The target is the PadR N-terminal domain-containing protein, a transcription regulator from the Bacteroidota/Chlorobiota group, and the binder is an antibody Fv, numbered sequentially along each chain.

Target sequence: MPLITRTEEIILTAIIILKGNAYGITIRDYIKKVTGEEWSFANIYDPLNKLTQKEYVRKIEGEPTPERGGRRKILYEITKDGMLALKEIQEVNKTILFDLQNTAFGKL

Starting binder, VH and VL: VH: QVQLVQSGAEVKKPGSSVKVSCKASGGTLSNYIISWVRQAPGQGLEWMGGIYPNPGTANYAQKFQGRVTITADESTSTAYMELSSLRSEDTAVYYCARDVARVLTDMDIWGQGTMVTVSS VL: DIQMTQSPSTLSASVGDRVTITCRASRDILVVSAWYQQKPGKAPKLLIYLDILLQSGVPSRFSGSGSGTEFTLTISSLQPDDFATYYCQQERKDPLITFGGGTKVEIK

Structure prediction before any mutation:
Amino acid sequence: MPLITRTEEIILTAIIILKGNAYGITIRDYIKKVTGEEWSFANIYDPLNKLTQKEYVRKIEGEPTPERGGRRKILYEITKDGMLALKEIQEVNKTILFDLQNTAFGKL
Amino acid sequence: QVQLVQSGAEVKKPGSSVKVSCKASGGTLSNYIISWVRQAPGQGLEWMGGIYPNPGTANYAQKFQGRVTITADESTSTAYMELSSLRSEDTAVYYCARDVARVLTDMDIWGQGTMVTVSS
Amino acid sequence: DIQMTQSPSTLSASVGDRVTITCRASRDILVVSAWYQQKPGKAPKLLIYLDILLQSGVPSRFSGSGSGTEFTLTISSLQPDDFATYYCQQERKDPLITFGGGTKVEIK
């Protein structure tokens, strides 16, 4: 299986951190916190849909909230396969960082 | 509220077979793995195998390969575990448990257990 | 099959103690872990899943962690209700499951 993308990694991480409160608005807020960029909802929902198709996340209908005008929100939860995919890219990231630390970049 | 209700205790002679049932009430078996876990008196937990009822694919721990058969009937929301060629060391409590292999929780709902005693 | 080595097998502790139980997978392979509590005559109860996530209704003094092939369950301040036997579990992408040998937590 291909590794997940950086975007997918950030979104899976957001879903874990948000712990049962992961939906479009809260995911966007997390992304802004860690990247400094405010993503459009299209740029959030496209990778969420791909992660859902891979069965790395699942959708759950949540309770209405005032922020959404009383509409029910769609919550996202990570699956076992999603957690394993995240662990895989984290191991790749560790190897890359180790190799960089052993170069002129890491010695500056 | 989903519950797993298992068949009653059994006393068996060595060399015979036992078939334990596990019925889901208040829910369905769809999209869940049903696992079978046994525990001999005073001993730890031992995973025997599991089945994803749709499409009905079963997987077994190596120790039980060839002696255990796990099946499911979606129409009655019931899973079954059959253990053949029984020995005294098969005396244990046998649990079924719901396991959502691709989702958030592991074995979050357990049956009450079925005591199987193998004696001559 | 992967073997899970759980330690210690028995642990004596007092109310209020911090308790740590460890499981180690026999091979360097990606797995997810779970932790169960069992009291005599009862079915096991799920505490922690996906290494770190607390099952609904489980007190926040329970926590899990995992790194590589080593997984821990921690009870930050042991309570009288926590004297029980604890089991770790691992699962890979295939549906094969392995339990650790168990840890009995006893009153000192």

Everything here, structures and outcomes alike, is computed; no assay has tested whether any of these designs binds.

The first mutant carries two replacements, VH I34V in CDR-H1 and VL P95G in CDR-L3. In the starting design, which serves as the first template, neither I34 nor P95 has a steady contact with the target. The grip of the VH I34V/VL P95G variant on the target is predicted to tighten, so it becomes the new template. V34 and G95 still make no steady contact of their own. What changes is nearby: VH L104, in CDR-H3, now packs on the target's R58. An indirect effect on the loops is a reasonable inference, but the contacts don't say which replacement is behind it.

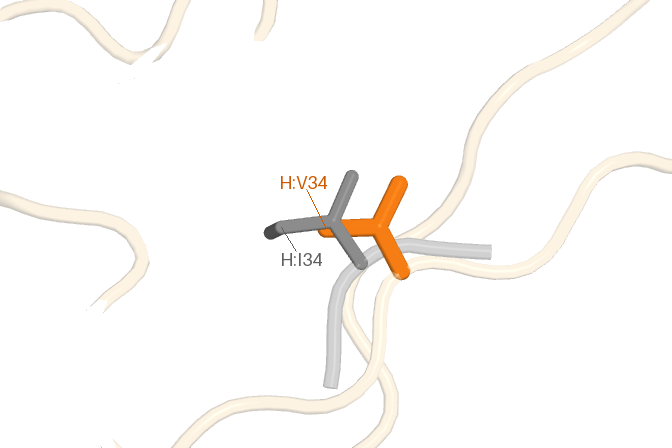
Close-up of VH I34V, with the old side chain in gray, the new one in orange and target residues in blue, although none is close enough here to be drawn. Each close-up shows one of several predicted models, with close polar atoms joined by dashes; the text follows the consensus of the predictions, so the two can differ.

The next mutant combines VL L30K in CDR-L1 with VL I52K in CDR-L2. In the template, L30 lies against the target's K87 and E88, and I52 packs on the target's I16. The L30K/I52K variant's predicted affinity for the target decreases sharply, and the template is kept. The model doesn't place either lysine reliably, so their new contacts are unknown. A likely reason is that both replacements put a charged side chain where an oily one had been packing, and the target already presents a positive charge at K87.

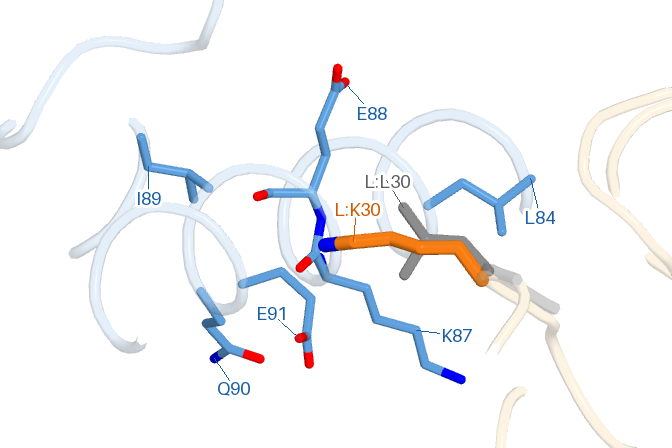
Close-up of VL L30K, laid onto the earlier design's pose, with the target's L84, K87, E88, I89, Q90 and E91.

Another mutant changes CDR-H3 twice, with VH V100K and VH V103L. V100 has no steady contact with the target, while V103 only grazes the target's E55, R58 and T79. For this binder, V100K/V103L is predicted to help binding, and the pair is carried forward into the template. K100 still touches nothing steadily. L103 packs on the target's E55 and T79 and shares a backbone-to-backbone hydrogen bond with its K80. In exchange, the salt bridge from VH D99 to the target's K80 disappears, as does the packing of VH L104 on R58. The larger side chain of leucine plausibly fills this spot better than valine, though V100K comes along with it and can't be ruled out as a contributor.

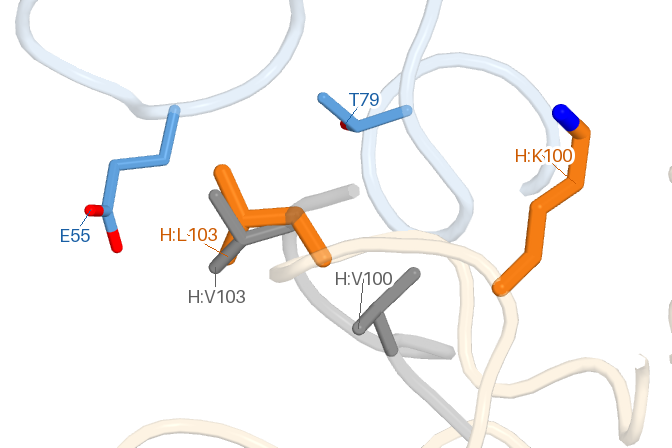
Close-up of VH V103L and VH V100K, with the target's E55 and T79.

The following mutant pairs VH L104V with VL R92E. In the template, L104 makes only light contact with the target's R58, I78 and T79, and R92, in CDR-L3, comes just within reach of its K80. The interface with the target after VH L104V/VL R92E is predicted to be less stable, and the template doesn't change. V104 now packs on the target's E77, while E92 has no steady contact. VH D99 and D106 each gain a salt bridge with the target's K80, VL L50 gains packing on its M83, and VL D28 no longer sits near the like charge of its E91. Against these gains, VH L103 loses its packing on E55 and T79. That loss may outweigh the new charge pairs, but the contacts alone don't settle it.

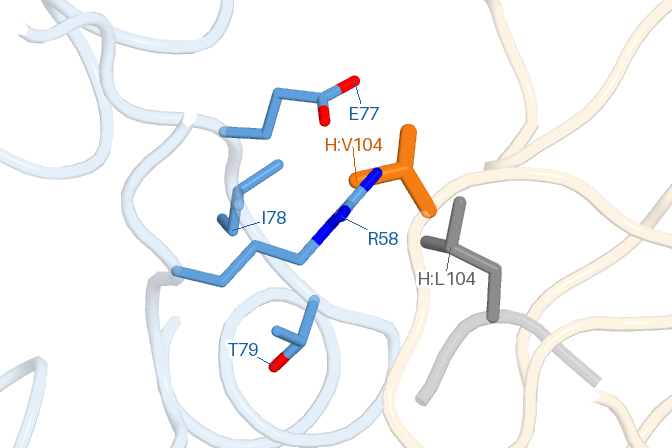
Close-up of VH L104V, with the target's R58, E77, I78 and T79.

Next come VL L30Y and VL D51E. L30 packs on the target's K87 and E88, and D51, in CDR-L2, forms a salt bridge with the same K87. In our computational screen, L30Y/D51E is predicted to weaken binding severely, so the template stands. Neither new side chain can be located with confidence. E51 keeps the negative charge but is longer than aspartate, and Y30 is bulkier than leucine, so a problem of size around K87 is a fair inference. Which of the two matters more remains open.

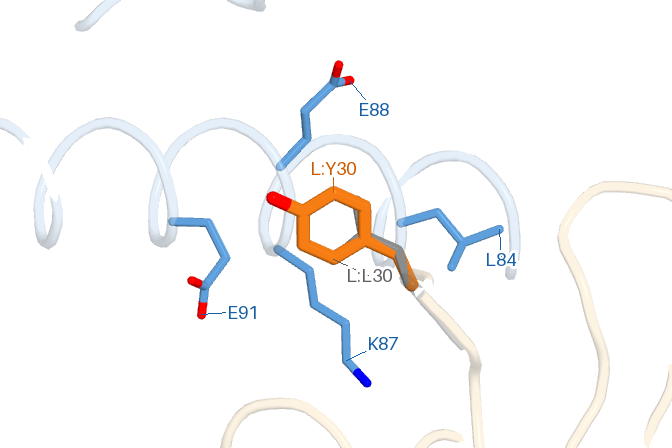
Close-up of VL L30Y, with the target's L84, K87, E88 and E91.

A triple mutant follows: VH R102L, VH L103I and VL L30I. R102 forms a salt bridge with the target's E55. L103 packs on E55 and T79 and has its backbone hydrogen bond with K80, and L30 packs on K87 and E88. The grip of this triple variant on the target is predicted to loosen greatly, and the template remains in place. The modelled complex is too uncertain to give contacts for the three new residues. The most evident chemical loss is the positive charge of R102, which leaves E55 without its partner. The two isoleucines keep the oily character but change its shape, and their share of the damage can't be separated.

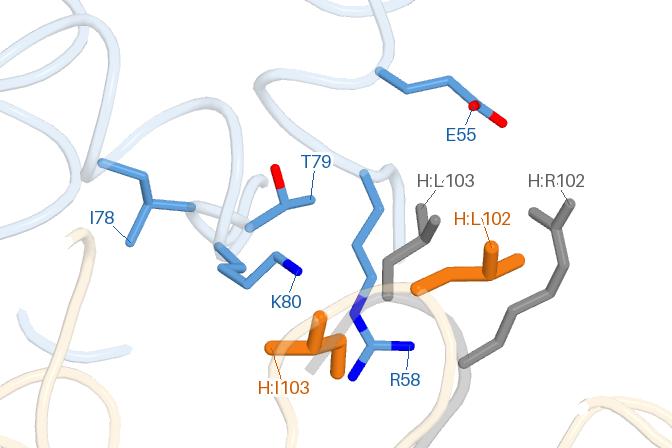
Close-up of VH L103I and VH R102L, laid onto the earlier design's pose, with the target's E55, R58, I78, T79 and K80.

VL L30K/I52K now returns, this time on the template that carries VH K100 and L103. L30 still packs on the target's K87 and E88, but I52 now makes only slight contact with its I16. The variant's predicted affinity for the target again decreases by a large margin, and the template is retained. Once more, the positions of the two lysines can't be trusted. The same inference holds as before: charged side chains suit this oily patch beside K87 poorly. The changes in CDR-H3 don't rescue the pair.

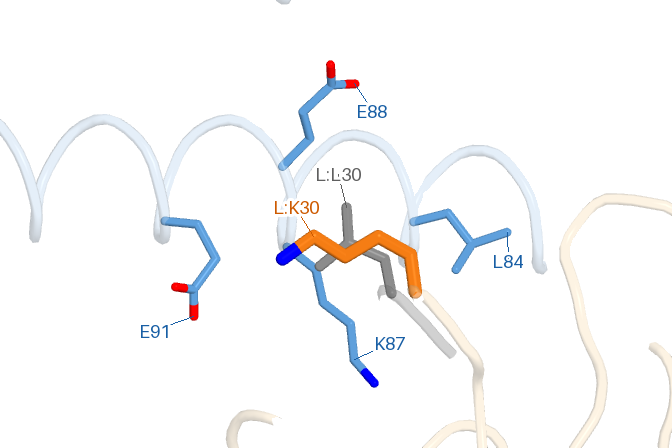
Close-up of VL L30K, with the target's L84, K87, E88 and E91.

The next mutant has VL V31P and VL I52F. V31 matters through its backbone, which hydrogen-bonds to the target's K87, whereas I52 just brushes I16. For this binder, V31P/I52F is predicted to hinder binding strongly, and the template is not replaced. No dependable placement emerges for P31 or F52. Proline restricts the backbone, so it may well disturb the very stretch that bonds to K87. The larger aromatic ring at position 52 could also contribute.

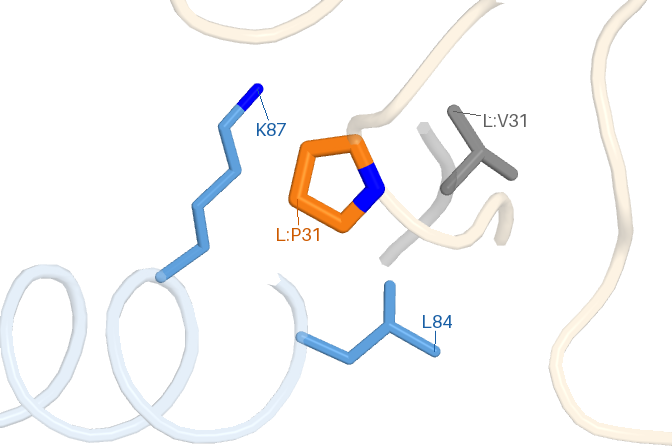
Close-up of VL V31P, with the target's L84 and K87.

Two neighbors in CDR-L1 change in the next mutant, VL L30H and VL V32I. L30 covers the target's K87 and E88, and V32 packs on its K80, M83 and L84. The interface with the target after L30H/V32I is predicted to be much less stable, and work continues from the same template. The contacts of H30 and I32 can't be read from the model. Histidine is more polar than leucine, which may cost packing at position 30. Isoleucine is only slightly larger than valine, so its effect is harder to judge.

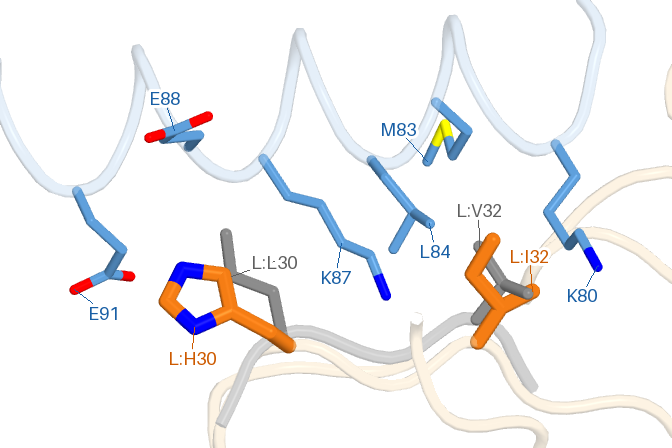
Close-up of VL V32I and VL L30H, with the target's K80, M83, L84, K87, E88 and E91.

Another mutant joins VH L103R to VL V32S. L103 packs on the target's E55 and T79 and has its backbone hydrogen bond with K80, while V32 packs on K80, M83 and L84. In our computational screen, VH L103R/VL V32S is predicted to weaken binding drastically, leaving the template untouched. Where R103 and S32 end up is unclear. Serine is small and polar, so it probably offers M83 and L84 much less to pack against. The arginine may do harm as well, and this pair can't tell the two apart.

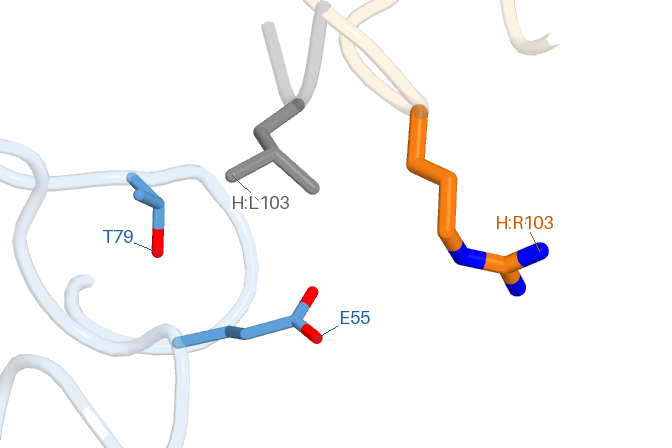
Close-up of VH L103R, with the target's E55 and T79.

VH L103Y and VL L50Q make up the next mutant. L103 has the contacts with E55, T79 and K80 just described, and L50, in CDR-L2, packs on the target's I78 and K80. The grip of the VH L103Y/VL L50Q variant on the target is predicted to loosen, and the template holds. Here the model does show the new contacts. The side chain of Q50 hydrogen-bonds to the backbone of I78 and packs on T79 and K80. Y103, however, packs only on R58, and its backbone bond with K80 is gone. The gains at Q50 apparently don't make up for what is lost at position 103.

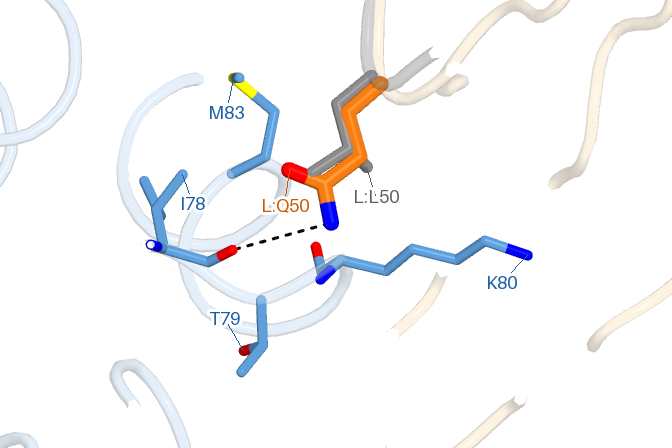
Close-up of VL L50Q, with the target's I78, T79, K80 and M83.

A further triple mutant contains VH L104P, VL L50F and VL L53A. L104 lightly touches the target's R58, I78 and T79, L50 packs on I78 and K80, and L53 skims I78. This variant's affinity for the target is predicted to decrease heavily, so the template carries on. None of the three new residues has a reliable position. Proline could distort CDR-H3, phenylalanine is bulkier than the leucine it replaces, and alanine is smaller. Any of these could hurt, and nothing here singles one out.

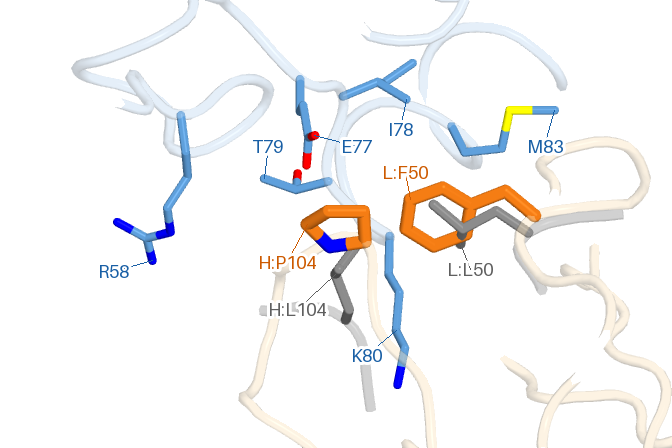
Close-up of VL L50F and VH L104P, with the target's R58, E77, I78, T79, K80 and M83.

CDR-L2 is the site of the next two replacements, VL L50P and VL D51I. L50 packs on the target's I78 and K80, and D51 holds its salt bridge with K87. For this binder, L50P/D51I is predicted to hinder binding badly, and the template survives. The model leaves the new contacts undefined. Isoleucine has no charge to offer K87, so the salt bridge can't form, which is a probable part of the cost. The rigid proline beside it may add to the harm.

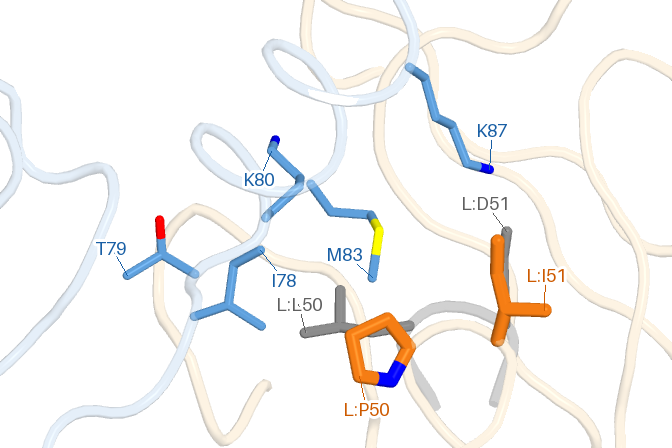
Close-up of VL L50P and VL D51I, laid onto the earlier design's pose, with the target's I78, T79, K80, M83 and K87.

Aromatic residues enter at two sites in the following mutant, VH L103F and VL V31Y. L103 packs on the target's E55 and T79 and bonds through its backbone with K80, and V31 has its backbone hydrogen bond to K87. The interface with the target after VH L103F/VL V31Y is predicted to be less stable, and the template goes on unchanged. Yet F103 keeps every one of L103's contacts, and Y31 keeps the bond to K87. The contacts therefore don't explain the drop. The extra bulk of the two rings is a possible cause, no more.

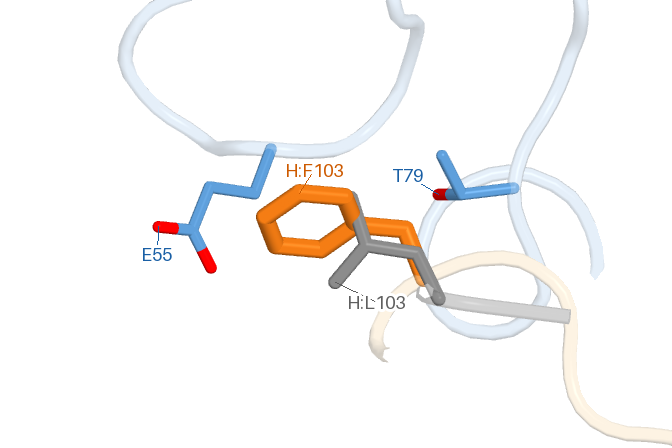
Close-up of VH L103F, with the target's E55 and T79.

Three replacements come together in the next mutant: VH A101N, VH D106A and VL V31T. A101 grazes the target's R58, D106 has no steady contact, and V31 has the backbone bond to K87. In our computational screen, this triple mutant is predicted to strengthen binding by a large margin, and it becomes the template. The replaced positions themselves look much as before: N101 still grazes R58, A106 touches nothing steadily, and T31 keeps the backbone bond. The gains lie around them. VH L103 and L104 now pack on R58, the backbone of VL R92 hydrogen-bonds to K80, and VL D28 is no longer close to the like charge of the target's E91. These shifts plausibly account for the improvement, but credit can't be divided among the three replacements.

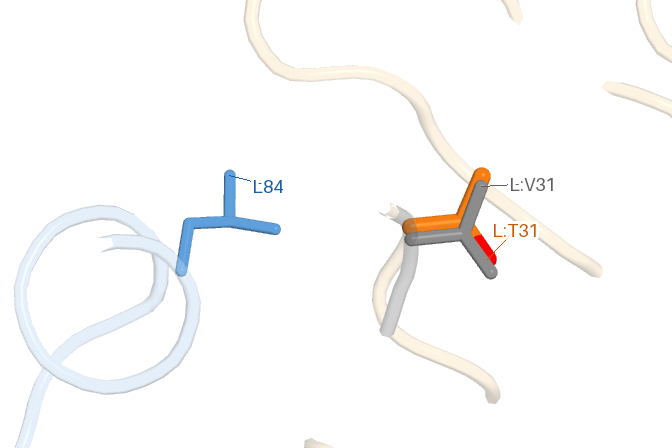
Close-up of VL V31T, with the target's L84.

On this new template, a mutant takes VH L103P, VL L30R and VL T31K. L103 now packs on the target's E55, R58 and T79 and keeps its backbone bond with K80. L30 packs on K87 and E88, and T31 bonds to K87 through its backbone. The grip of this variant on the target is predicted to loosen very substantially, and the template is preserved. The model is unsure where all three new residues sit. R30 and K31 bring two positive charges up to K87, so repulsion is a sensible inference. L103P may do separate damage by constraining the backbone that bonds with K80.

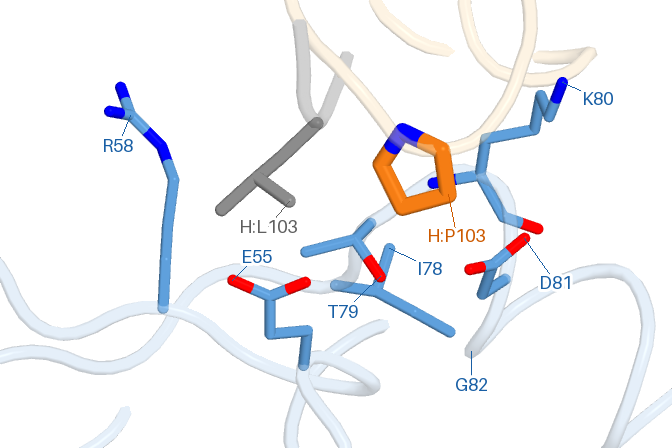
Close-up of VH L103P, laid onto the earlier design's pose, with the target's E55, R58, I78, T79, K80, D81 and G82.

The next mutant alters neighboring residues in CDR-H3, VH R102K and VH L103Y. R102 supplies the salt bridge with the target's E55, and L103 has the packing and backbone bond given above. The R102K/L103Y variant's affinity for the target is predicted to decrease, and the template endures. Y103 retains all of L103's contacts this time. K102, by contrast, has no steady contact, although it carries the same positive charge as arginine. VH L104 also loses its packing on R58, while VL L50 gains some on M83. The missing salt bridge is the likeliest reason, though Y103 may still play a part.

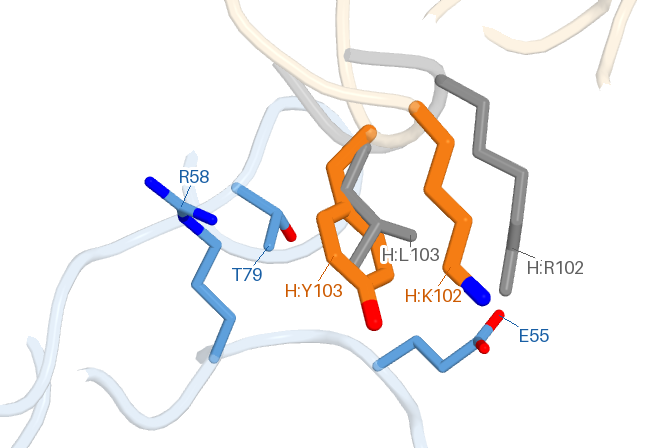
Close-up of VH L103Y and VH R102K, with the target's E55, R58 and T79.

One more triple mutant brings VH L104I, VL I52N and VL R92T. L104 packs on the target's R58, I52 packs on its M83, and R92 reaches K80 with a backbone hydrogen bond. For this binder, the combination is predicted to hinder binding severely, and the template is final as it stands. The new residues can't be placed with any assurance. Asparagine is polar, so it probably makes a poorer partner for M83 than isoleucine does. The other two replacements remain possible culprits.

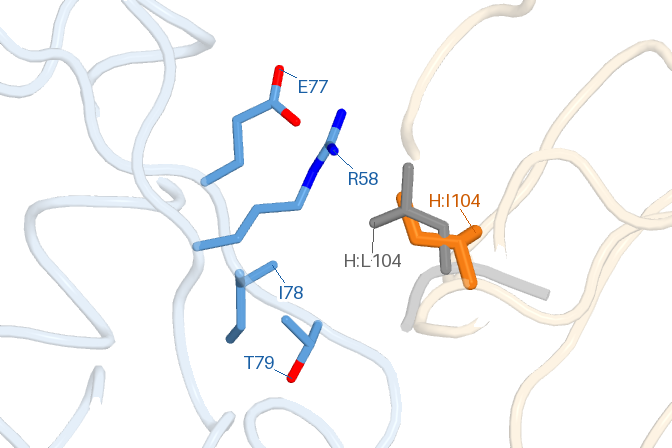
Close-up of VH L104I, laid onto the earlier design's pose, with the target's R58, E77, I78 and T79.

The best design overall is thus the mutant that introduced VH A101N, VH D106A and VL V31T, which also carries VH I34V, V100K and V103L and VL P95G. It is predicted to bind far better than the starting design.

Final binder, VH and VL: VH: QVQLVQSGAEVKKPGSSVKVSCKASGGTLSNYIVSWVRQAPGQGLEWMGGIYPNPGTANYAQKFQGRVTITADESTSTAYMELSSLRSEDTAVYYCARDKNRLLTAMDIWGQGTMVTVSS VL: DIQMTQSPSTLSASVGDRVTITCRASRDILTVSAWYQQKPGKAPKLLIYLDILLQSGVPSRFSGSGSGTEFTLTISSLQPDDFATYYCQQERKDGLITFGGGTKVEIK

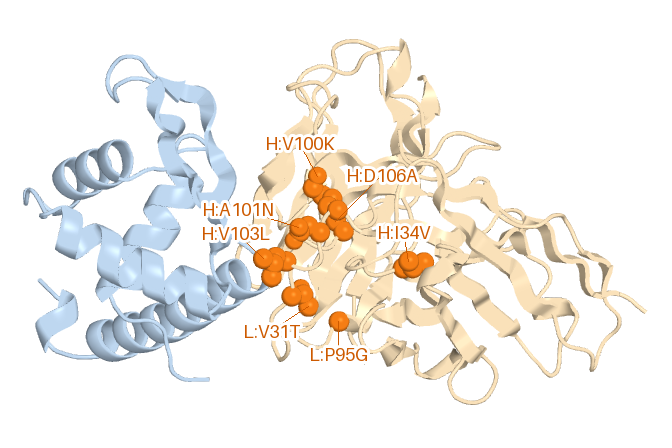
The whole final complex, with the target in pale blue, the binder in pale orange and the side chains that differ from the start as orange spheres.

Taken together, the predictions favor a binder that meets this target with oily side chains framed by a few well-placed charges. In VL, L30, V32, L50 and I52 cover the patch formed by I78, T79, K80, M83, L84, K87 and E88. No replacement at these four positions is predicted to help. Charged or polar residues fare badly there, but so do other hydrophobic ones, which suggests that shape counts as well as oiliness. Next to them, D51 should stay an aspartate to pair with K87, and VL E91 has the matching role at K80, though it was never varied.

In CDR-H3, the model favors arginine at 102 to pair with E55, and leucine at 103 and 104 to pack around E55, R58 and T79. Lysine at 102 loses the salt bridge despite having the same charge. At 103, leucine arrives with a predicted gain, and isoleucine, phenylalanine, tyrosine, arginine and proline all come with losses.

Backbone bonds matter too: VH 103, VL R92 and VL K93 reach K80 this way, and VL 31 reaches K87. Threonine at VL 31 belongs to the best design, whereas proline, tyrosine and lysine there accompany losses. It seems wise to avoid proline in these contacting loops and extra positive charge near K87.

Some doubt remains throughout, because every mutant carries at least two replacements and no position is tested alone. The gains also come partly from residues with little or no direct contact, so positions at the edge of the interface deserve attention as well.